The target is a putative transcriptional regulator from an unclassified Azospirillum, and the chain shown may be one domain of it. Its binding site combines a group of helices with a neighbouring region of β-strands.

Target sequence: MVLSEKEMIDRGVDLVRLLVRHGMGLSKAHAVLNRIKAGEEVPVELPHVGDRAELLANLRDLKVDASIRGLPPVPDAKAVRERQGLTQQEFALKYALELATVRNWEQDRTRLSSSARILLCAIDTYPEMMQKLVEIGATDR

The starting design is a 63-residue minibinder: SPLSAEEEAEEGIKRQLLLLAAYYARQGKRVVAEELRLYANADDDEDKDFVVLSNEGAASSSQ

This is the structural model for those sequences.
Amino acid sequence: MVLSEKEMIDRGVDLVRLLVRHGMGLSKAHAVLNRIKAGEEVPVELPHVGDRAELLANLRDLKVDASIRGLPPVPDAKAVRERQGLTQQEFALKYALELATVRNWEQDRTRLSSSARILLCAIDTYPEMMQKLVEIGATDR
Amino acid sequence: SPLSAEEEAEEGIKRQLLLLAAYYARQGKRVVAEELRLYANADDDEDKDFVVLSNEGAASSSQ
């Protein structure tokens, strides 16, 4: 369904107000609107979610598709390491991680932060690429 | 000590995610790169949502 320019403008103002209500800064909300109008998919973090179902319903009413991005399942850090045939120390060295961090992940899955979960999944999926990326980031020393 | 050992380790993990984001940006996978940057810079607050927004019926011909 094709919207008129006026309808798109009116809907855009409502989108900006909705995003600001959920904690986005006004300038950022305007930038998000402009990127959506340009046909982009725009990842955002919404700090004041409140009622998720209400937010999604309001976005749908504004003809905005929303895809909630969940974290990947908590990986089994020991299994990731063992698939590469590495000891904990070898794994830590390969990916420039602290040995204590690797040990903690294997002892207690609840100690994987959101960032750690994503990183470990990337290591499992692309072990050689991740090793090279980490080596490049460290070579200045 | 301004940062604990755990906080320093977490900052290192976030730096590695930013390296991965830069890799995907160079590959032209801008949305993936942007998502990774959001994850790397976000606090672990359960009230937050990471959402990808797009215009449903008036989107340009983006592939």

Binder helix 1 lies against the target's helices near Trp105 and Leu119, while helix 2 covers target Pro43. A binder strand, residues 49 to 54, pairs with target segments 42 to 46 and 65 to 69. All structures and binding outcomes here come from computation rather than measurement. Throughout, mutated positions belong to the binder, and the residues they touch belong to the target.

## Design 1: positions 8, 30, 31

The mutations are Glu8 to Val, Arg30 to Ile and Val31 to Thr. Glu8 has no steady contact, Arg30 forms a salt bridge with Glu40 near the like-charged Arg35, and Val31 touches Glu41 and Pro43.

Predicted stability is about unchanged, so the starting design stays. Ile30 has no steady partner, and Thr31 keeps only Pro43. Losing an attraction and a repulsion together may even out.

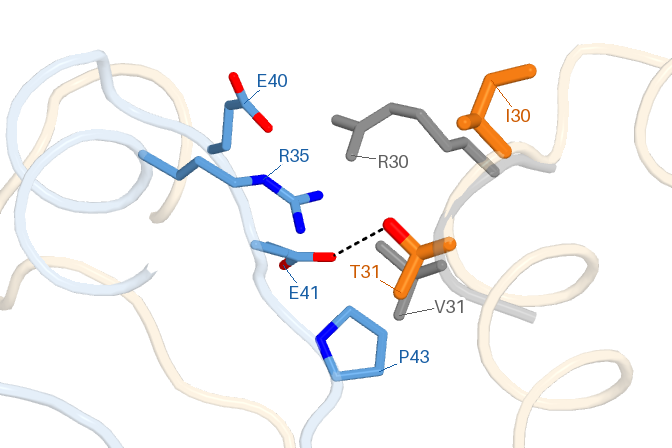
Val31 to Thr and Arg30 to Ile near target Arg35, Glu40 and Pro43, with old side chains gray, new ones orange and target residues blue. Here and below, any dashes link polar atoms that lie close in one sampled model; a bond that most other predictions lack is treated as absent in the text.

## Design 2: positions 44, 48, 53

Asp44 to Ser and Lys48 to Ser accompany Leu53 to Phe. Asp44 hydrogen-bonds to Ser114, Lys48 pairs with Glu45, and Leu53 sits among Ile36, Val44, Val64 and Ala66.

The set is predicted to destabilize the complex and is dropped. Ser44 lets go of the target. Phe53 reaches target Leu19 and Leu59, but binder Val51 loses packing, suggesting that the ring crowds the strand.

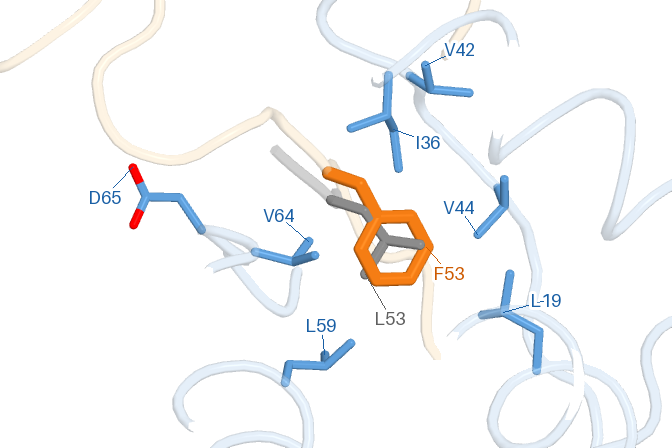
Leu53 to Phe among target Leu19, Ile36, Val44 and Leu59.

## Design 3: positions 16, 54, 56

Next come Gln16 to His, Ser54 to Lys and Glu56 to Pro. Gln16 hydrogen-bonds to the backbone of Tyr95 and Ala96, Ser54 touches Glu41, and Glu56 bonds to Lys63's backbone beside the acidic Asp65.

These mutations are predicted to stabilize the complex, making this the best design so far. His16 preserves the glutamine's contacts, Lys54 forms a salt bridge with Glu41, and Pro56 gives up the backbone bond but removes a repulsion. Better charge matching is a plausible cause.

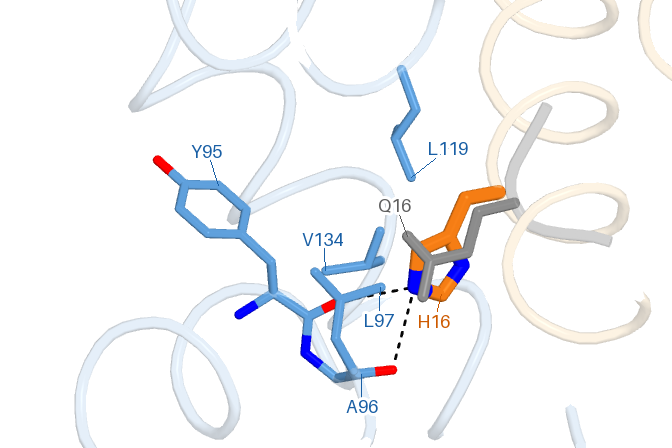
Gln16 to His beside target Tyr95, Ala96 and Leu119.

## Design 4: positions 6, 10, 16

Helix 1 receives Glu6 to Tyr, Glu10 to Pro and His16 to Phe. Glu6 pairs with Arg111, Glu10 hydrogen-bonds to Ser113, and His16 to the target backbone.

Strong destabilization is predicted, and nothing is kept. The binder cannot be placed reliably, so its contacts are unknown. Proline may disrupt the helix, and phenylalanine cannot supply histidine's hydrogen bonds.

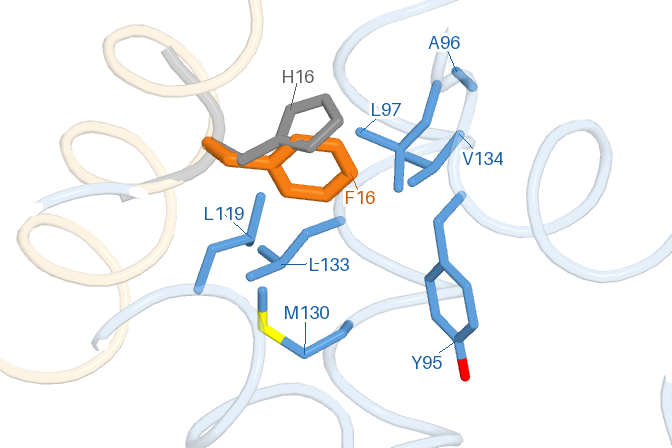
His16 to Phe near target Tyr95, Ala96 and Val134.

## Design 5: positions 9, 13, 34

This design combines Ala9 to Lys, Ile13 to Leu and Glu34 to Phe. Ala9 grazes Thr101, Ile13 nestles among Trp105, Ser115, Ala116 and Leu119, and Glu34 pairs with Arg35.

The combination is predicted to destabilize the complex greatly and is discarded. Lys9 gains a salt bridge with Glu98, but Leu13 loses Ser115 and Leu119, and Phe34 trades its salt bridge for packing. Leucine's different branching may suit this hollow poorly.

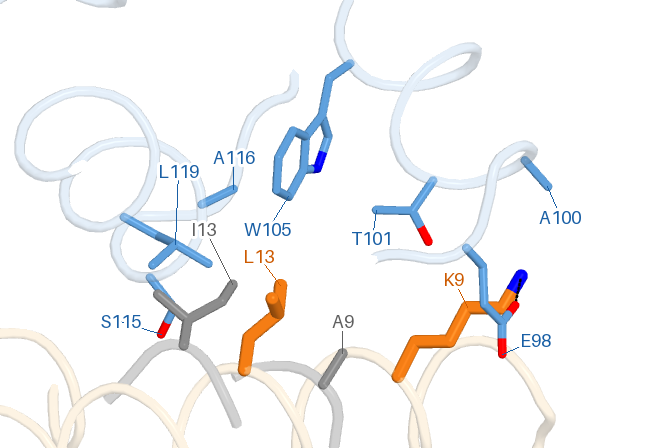
Ile13 to Leu and Ala9 to Lys near target Glu98, Trp105 and Leu119.

## Design 6: positions 23, 39, 54

Tyr23 to Glu joins Tyr39 to Phe and Lys54 to Arg. Tyr23 rests on Met129 and Leu133, Tyr39 on Leu71 and Ile118, and Lys54 pairs with Glu41.

The predicted effect is neutral, so design 3 stands. Glu23 keeps only Leu133, Phe39 retains the ring's packing, and Arg54 keeps the salt bridge while bonding to Ser67. Most of the original chemistry seems preserved.

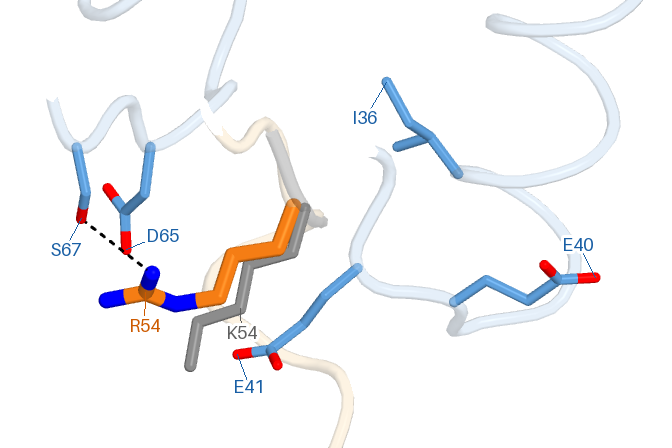
Lys54 to Arg beside target Glu41, Asp65 and Ser67.

## Design 7: positions 6, 40, 51

The mutations are Glu6 to Asp, Ala40 to Phe and Val51 to Ile. Glu6 pairs with Arg111, Ala40 brushes Ser115, and Val51 lies against Leu46 and Ala66.

They are predicted to destabilize the complex severely and are dropped. The shorter Asp6 loses its salt bridge, Phe40 presses on Ser115, and Ile51 loses Ala66. Binder Asp44 and Asp49 also lose bonds to the target backbone, perhaps because the bulky ring shifts the binder.

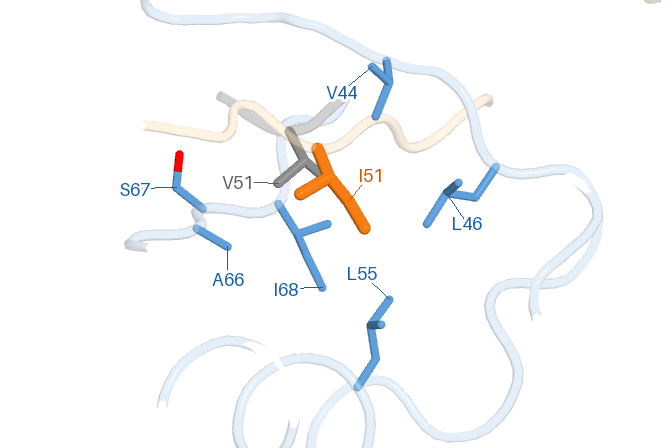
Val51 to Ile near target Val44, Leu46 and Ala66.

## Design 8: positions 35, 46, 51

Val51 to Ile returns, now with Glu35 to Arg and Glu46 to Ala. Glu35 forms a salt bridge with Arg69, while Glu46 has no steady partner.

Predicted stability hardly moves, leaving design 3 in place. Arg35 keeps its packing despite facing a like charge, and Ile51 touches Leu46, Ala66 and Ile68. Isoleucine appears tolerable, which points to positions 6 or 40 for the previous loss.

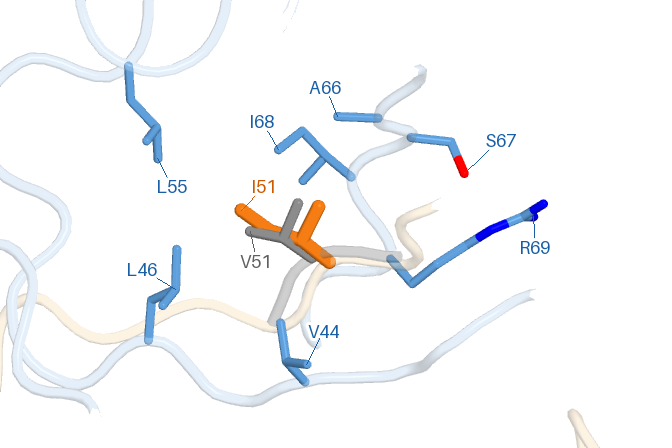
Val51 to Ile near target Leu46, Ala66 and Ile68.

## Design 9: positions 8, 39, 43

Here the mutations are Glu8 to Arg, Tyr39 to Arg and Asp43 to Gly. Only Tyr39 has steady contacts, with Leu71, Ser115 and Ile118.

The trio is predicted to stabilize the complex and is carried forward. Arg8 pairs with Glu98, Arg39 hydrogen-bonds to Arg69's backbone while touching Ile118, and Gly43's backbone bonds to Ser114. The new polar contacts probably help, though their shares cannot be separated.

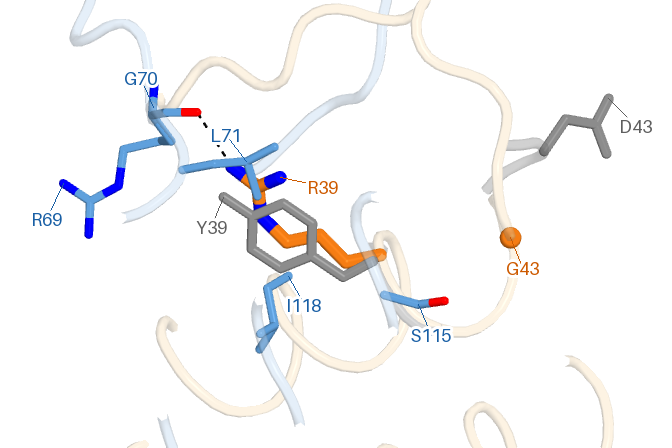
Tyr39 to Arg and Asp43 to Gly near target Arg69, Ser115 and Ile118.

## Design 10: positions 10, 39, 53

Glu10 to Met comes with Arg39 to Tyr and Leu53 to Val. Glu10 bonds to Ser113, Arg39 to Arg69's backbone, and Leu53 fills a hydrophobic pocket.

Destabilization is predicted, so design 9 remains the best design so far. Met10 and Tyr39 lose those hydrogen bonds, and Val53 no longer reaches Val44, Leu59 or Ala66. Valine probably underfills the pocket.

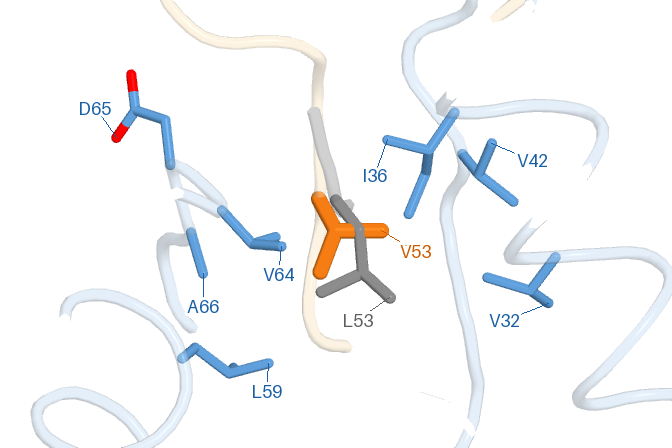
Leu53 to Val among target Ile36, Val42, Leu59 and Val64.

## Design 11: positions 48, 56, 59

The loops receive Lys48 to Ala, Pro56 to Ala and Ala59 to Val. Lys48 pairs with Glu45, Pro56 touches Lys63 and Asp65, and Ala59 skims Gly39.

The complex is predicted to be about as stable as before, and nothing is kept. Ala48 loses the salt bridge, Ala56 regains a backbone bond to Lys63, and Val59 has no steady partner. That salt bridge may contribute little.

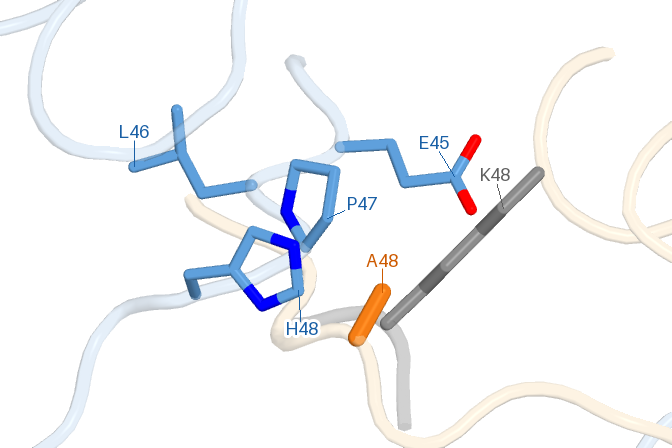
Lys48 to Ala beside target Glu45 and Pro47.

## Design 12: positions 20, 38, 60

This design has Leu20 to Pro, Leu38 to Ala and Ser60 to Tyr. Leu20 contacts Met130 and Leu133, Leu38 covers Pro43 and Val44, and Ser60 grazes Glu41.

The set is predicted to destabilize the complex sharply and is discarded. No dependable bound arrangement emerges, so contacts cannot explain why. Proline may break helix 1, while alanine would remove hydrophobic surface from helix 2.

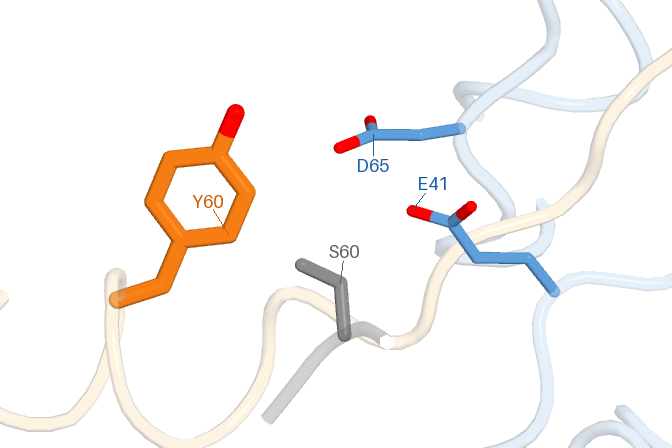
Ser60 to Tyr near target Glu41 and Asp65, with the variant laid onto the earlier design's pose.

## Design 13: positions 8, 17, 58

Arg8 to Ala accompanies Leu17 to Arg and Ala58 to Lys. Arg8 pairs with Glu98, Leu17 lies against Ser115, Ile118 and Leu119, and Ala58 brushes Gly39.

A large destabilization is predicted, and design 9 stays. Ala8 loses the salt bridge, Arg17 bonds to Ser115 but leaves Leu119, and Lys58 touches Gly39. Placing a charge against a hydrophobic patch is likely costly, because the patch cannot replace the water the charge sheds.

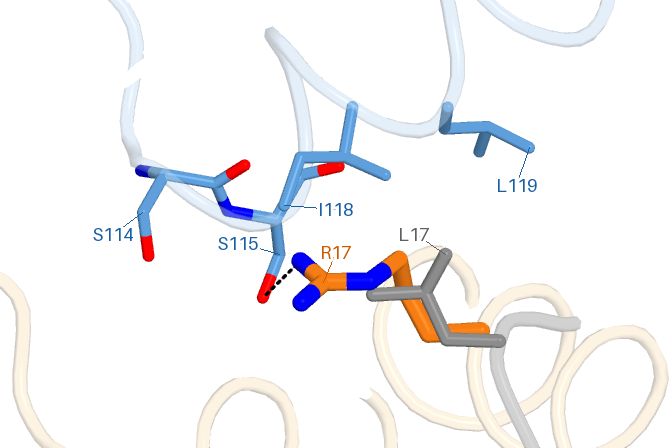
Leu17 to Arg beside target Ser115, Ile118 and Leu119.

## Design 14: positions 15, 55, 58

The mutations are Arg15 to Lys, Asn55 to Tyr and Ala58 to Met. Arg15 has no steady partner, Asn55 hydrogen-bonds to Ile36's backbone, and Ala58 skims Gly39.

No clear change in stability is predicted, so none is kept. Tyr55 exchanges the hydrogen bond for wider packing on Lys37, Lys63 and Val64, perhaps an even trade. Met58 rests on Gly39.

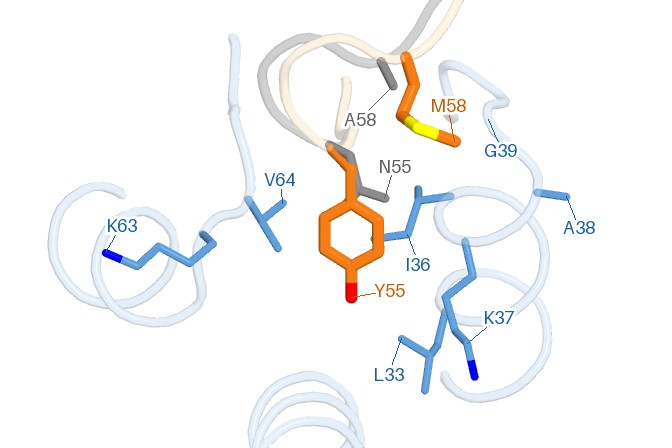
Asn55 to Tyr and Ala58 to Met near target Ile36, Gly39 and Lys63.

## Design 15: positions 19, 23, 38

Leu19 to Ile joins Tyr23 to Arg and Leu38 to Ile. Leu19 touches Leu133 and Gly137, Tyr23 touches Met129 and Leu133, and Leu38 covers Pro43 and Val44.

Together they are predicted to destabilize the complex and are dropped. Arg23 keeps its neighbours, but Ile19 loses Gly137, Ile38 loses Val44, and binder Arg8 loses its salt bridge. Isoleucine branches nearer the backbone than leucine and may lack the reach needed here.

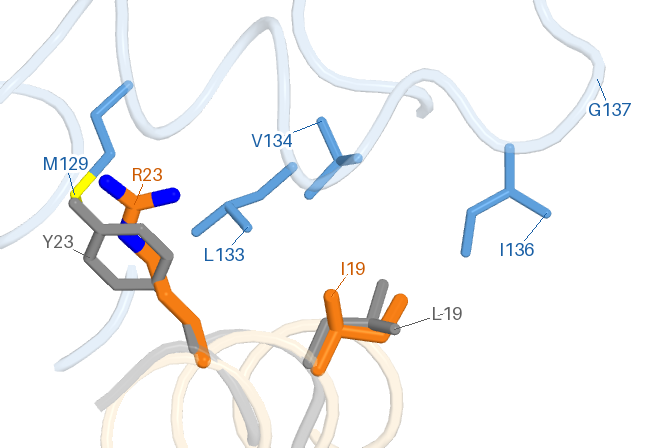
Leu19 to Ile and Tyr23 to Arg near target Met129, Leu133 and Gly137.

## Design 16: positions 12, 13, 55

Next are Gly12 to Ile, Ile13 to Val and Asn55 to Arg. Gly12 has no steady contact, Ile13 occupies the hollow beside Trp105, and Asn55 bonds to Ile36's backbone.

They are predicted to stabilize the complex, giving a new best design so far. Ile12 and binder Arg8 now lie against Glu98, Val13 keeps all of isoleucine's partners, and Arg55 touches Ile36 without the bond. Replacing glycine may both add packing and steady the helix.

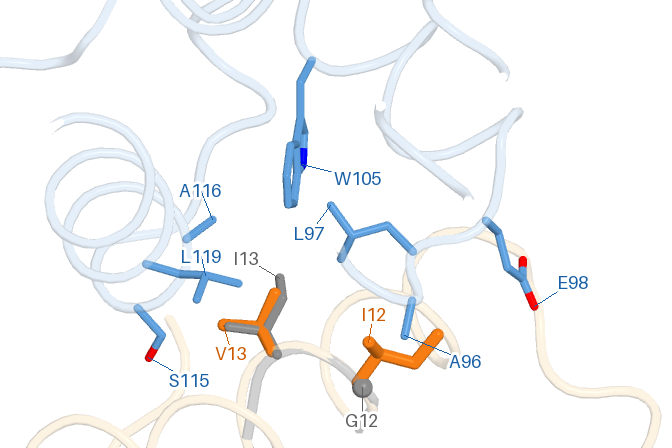
Ile13 to Val and Gly12 to Ile near target Glu98, Trp105 and Leu119.

## Design 17: positions 32, 48, 58

Val32 to Thr comes with Lys48 to Leu and Ala58 to Val. Only Lys48 steadily engages the target, at Glu45 and Pro47.

Predicted stability stays level, and design 16 is retained. Leu48 touches Glu45 without a salt bridge, while Val58 only grazes Gly39 and Glu41. The charge at position 48 again looks dispensable.

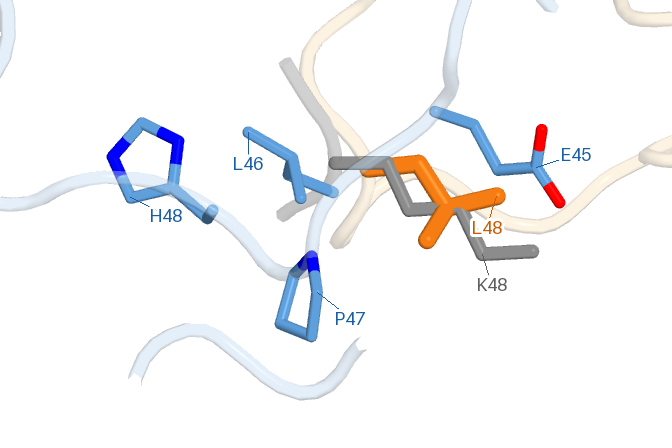
Lys48 to Leu beside target Glu45 and Pro47.

## Design 18: positions 47, 56, 59

This design carries Asp47 to Glu, Pro56 to Leu and Ala59 to Gly. Pro56 rests on Lys63 and Asp65, while the others make only glancing contact.

The mutations are predicted neither to stabilize nor to destabilize the complex appreciably, and are not kept. Leu56 adds a backbone bond to Lys63 and contact with Val64. The contacts do not explain why this brings no gain.

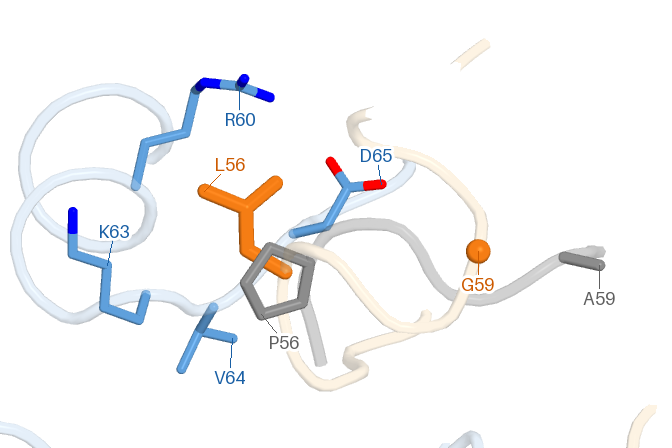
Pro56 to Leu and Ala59 to Gly near target Lys63, Val64 and Asp65.

## The overall best design

Design 16 is the best overall, with a complex predicted to be far more stable than the starting one. It combines the mutations of designs 3, 9 and 16.

Its sequence: SPLSAEERAEEIVKRHLLLLAAYYARQGKRVVAEELRLRANAGDDEDKDFVVLKRPGAASSSQ

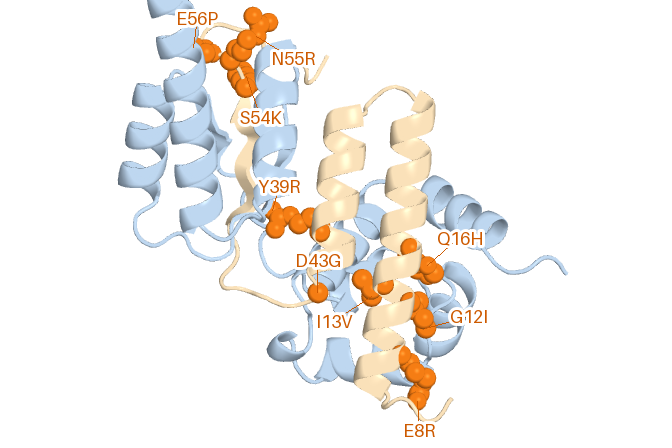
The final complex, with the target pale blue, the binder pale orange and side chains that differ from the start as orange spheres.

## What this target wants

Because mutations come in groups, preferences at single positions are inferences. On binder helix 1, the predictions favor a hydrophobic face: Ile at 12, β-branched Val or Ile at 13, and Leu at 17, 19 and 20. Position 16 suits a hydrogen-bonding His or Gln, while Glu6 and Arg8 complement target Arg111 and Glu98. On helix 2, they favor Glu34 facing target Arg35, Leu38 over target Pro43 and Val44, and Arg39 reaching the target backbone.

The binder strand does best with its backbone pairing intact, Val or Ile at 51, and Leu at 53, where both larger and smaller residues appear in poorer designs. Near target Glu41 and Asp65, the predictions favor Lys or Arg at 54 and an uncharged residue at 56. Binder positions 30, 48, 55, 58 and 59 are more forgiving.

The predictions argue against proline within helix 1, charge at 17, an aromatic ring at 16 or 40, and shortening Glu6 or Asp44. Even exchanges between leucine and isoleucine deserve caution, since at this interface shape appears to matter alongside hydrophobicity.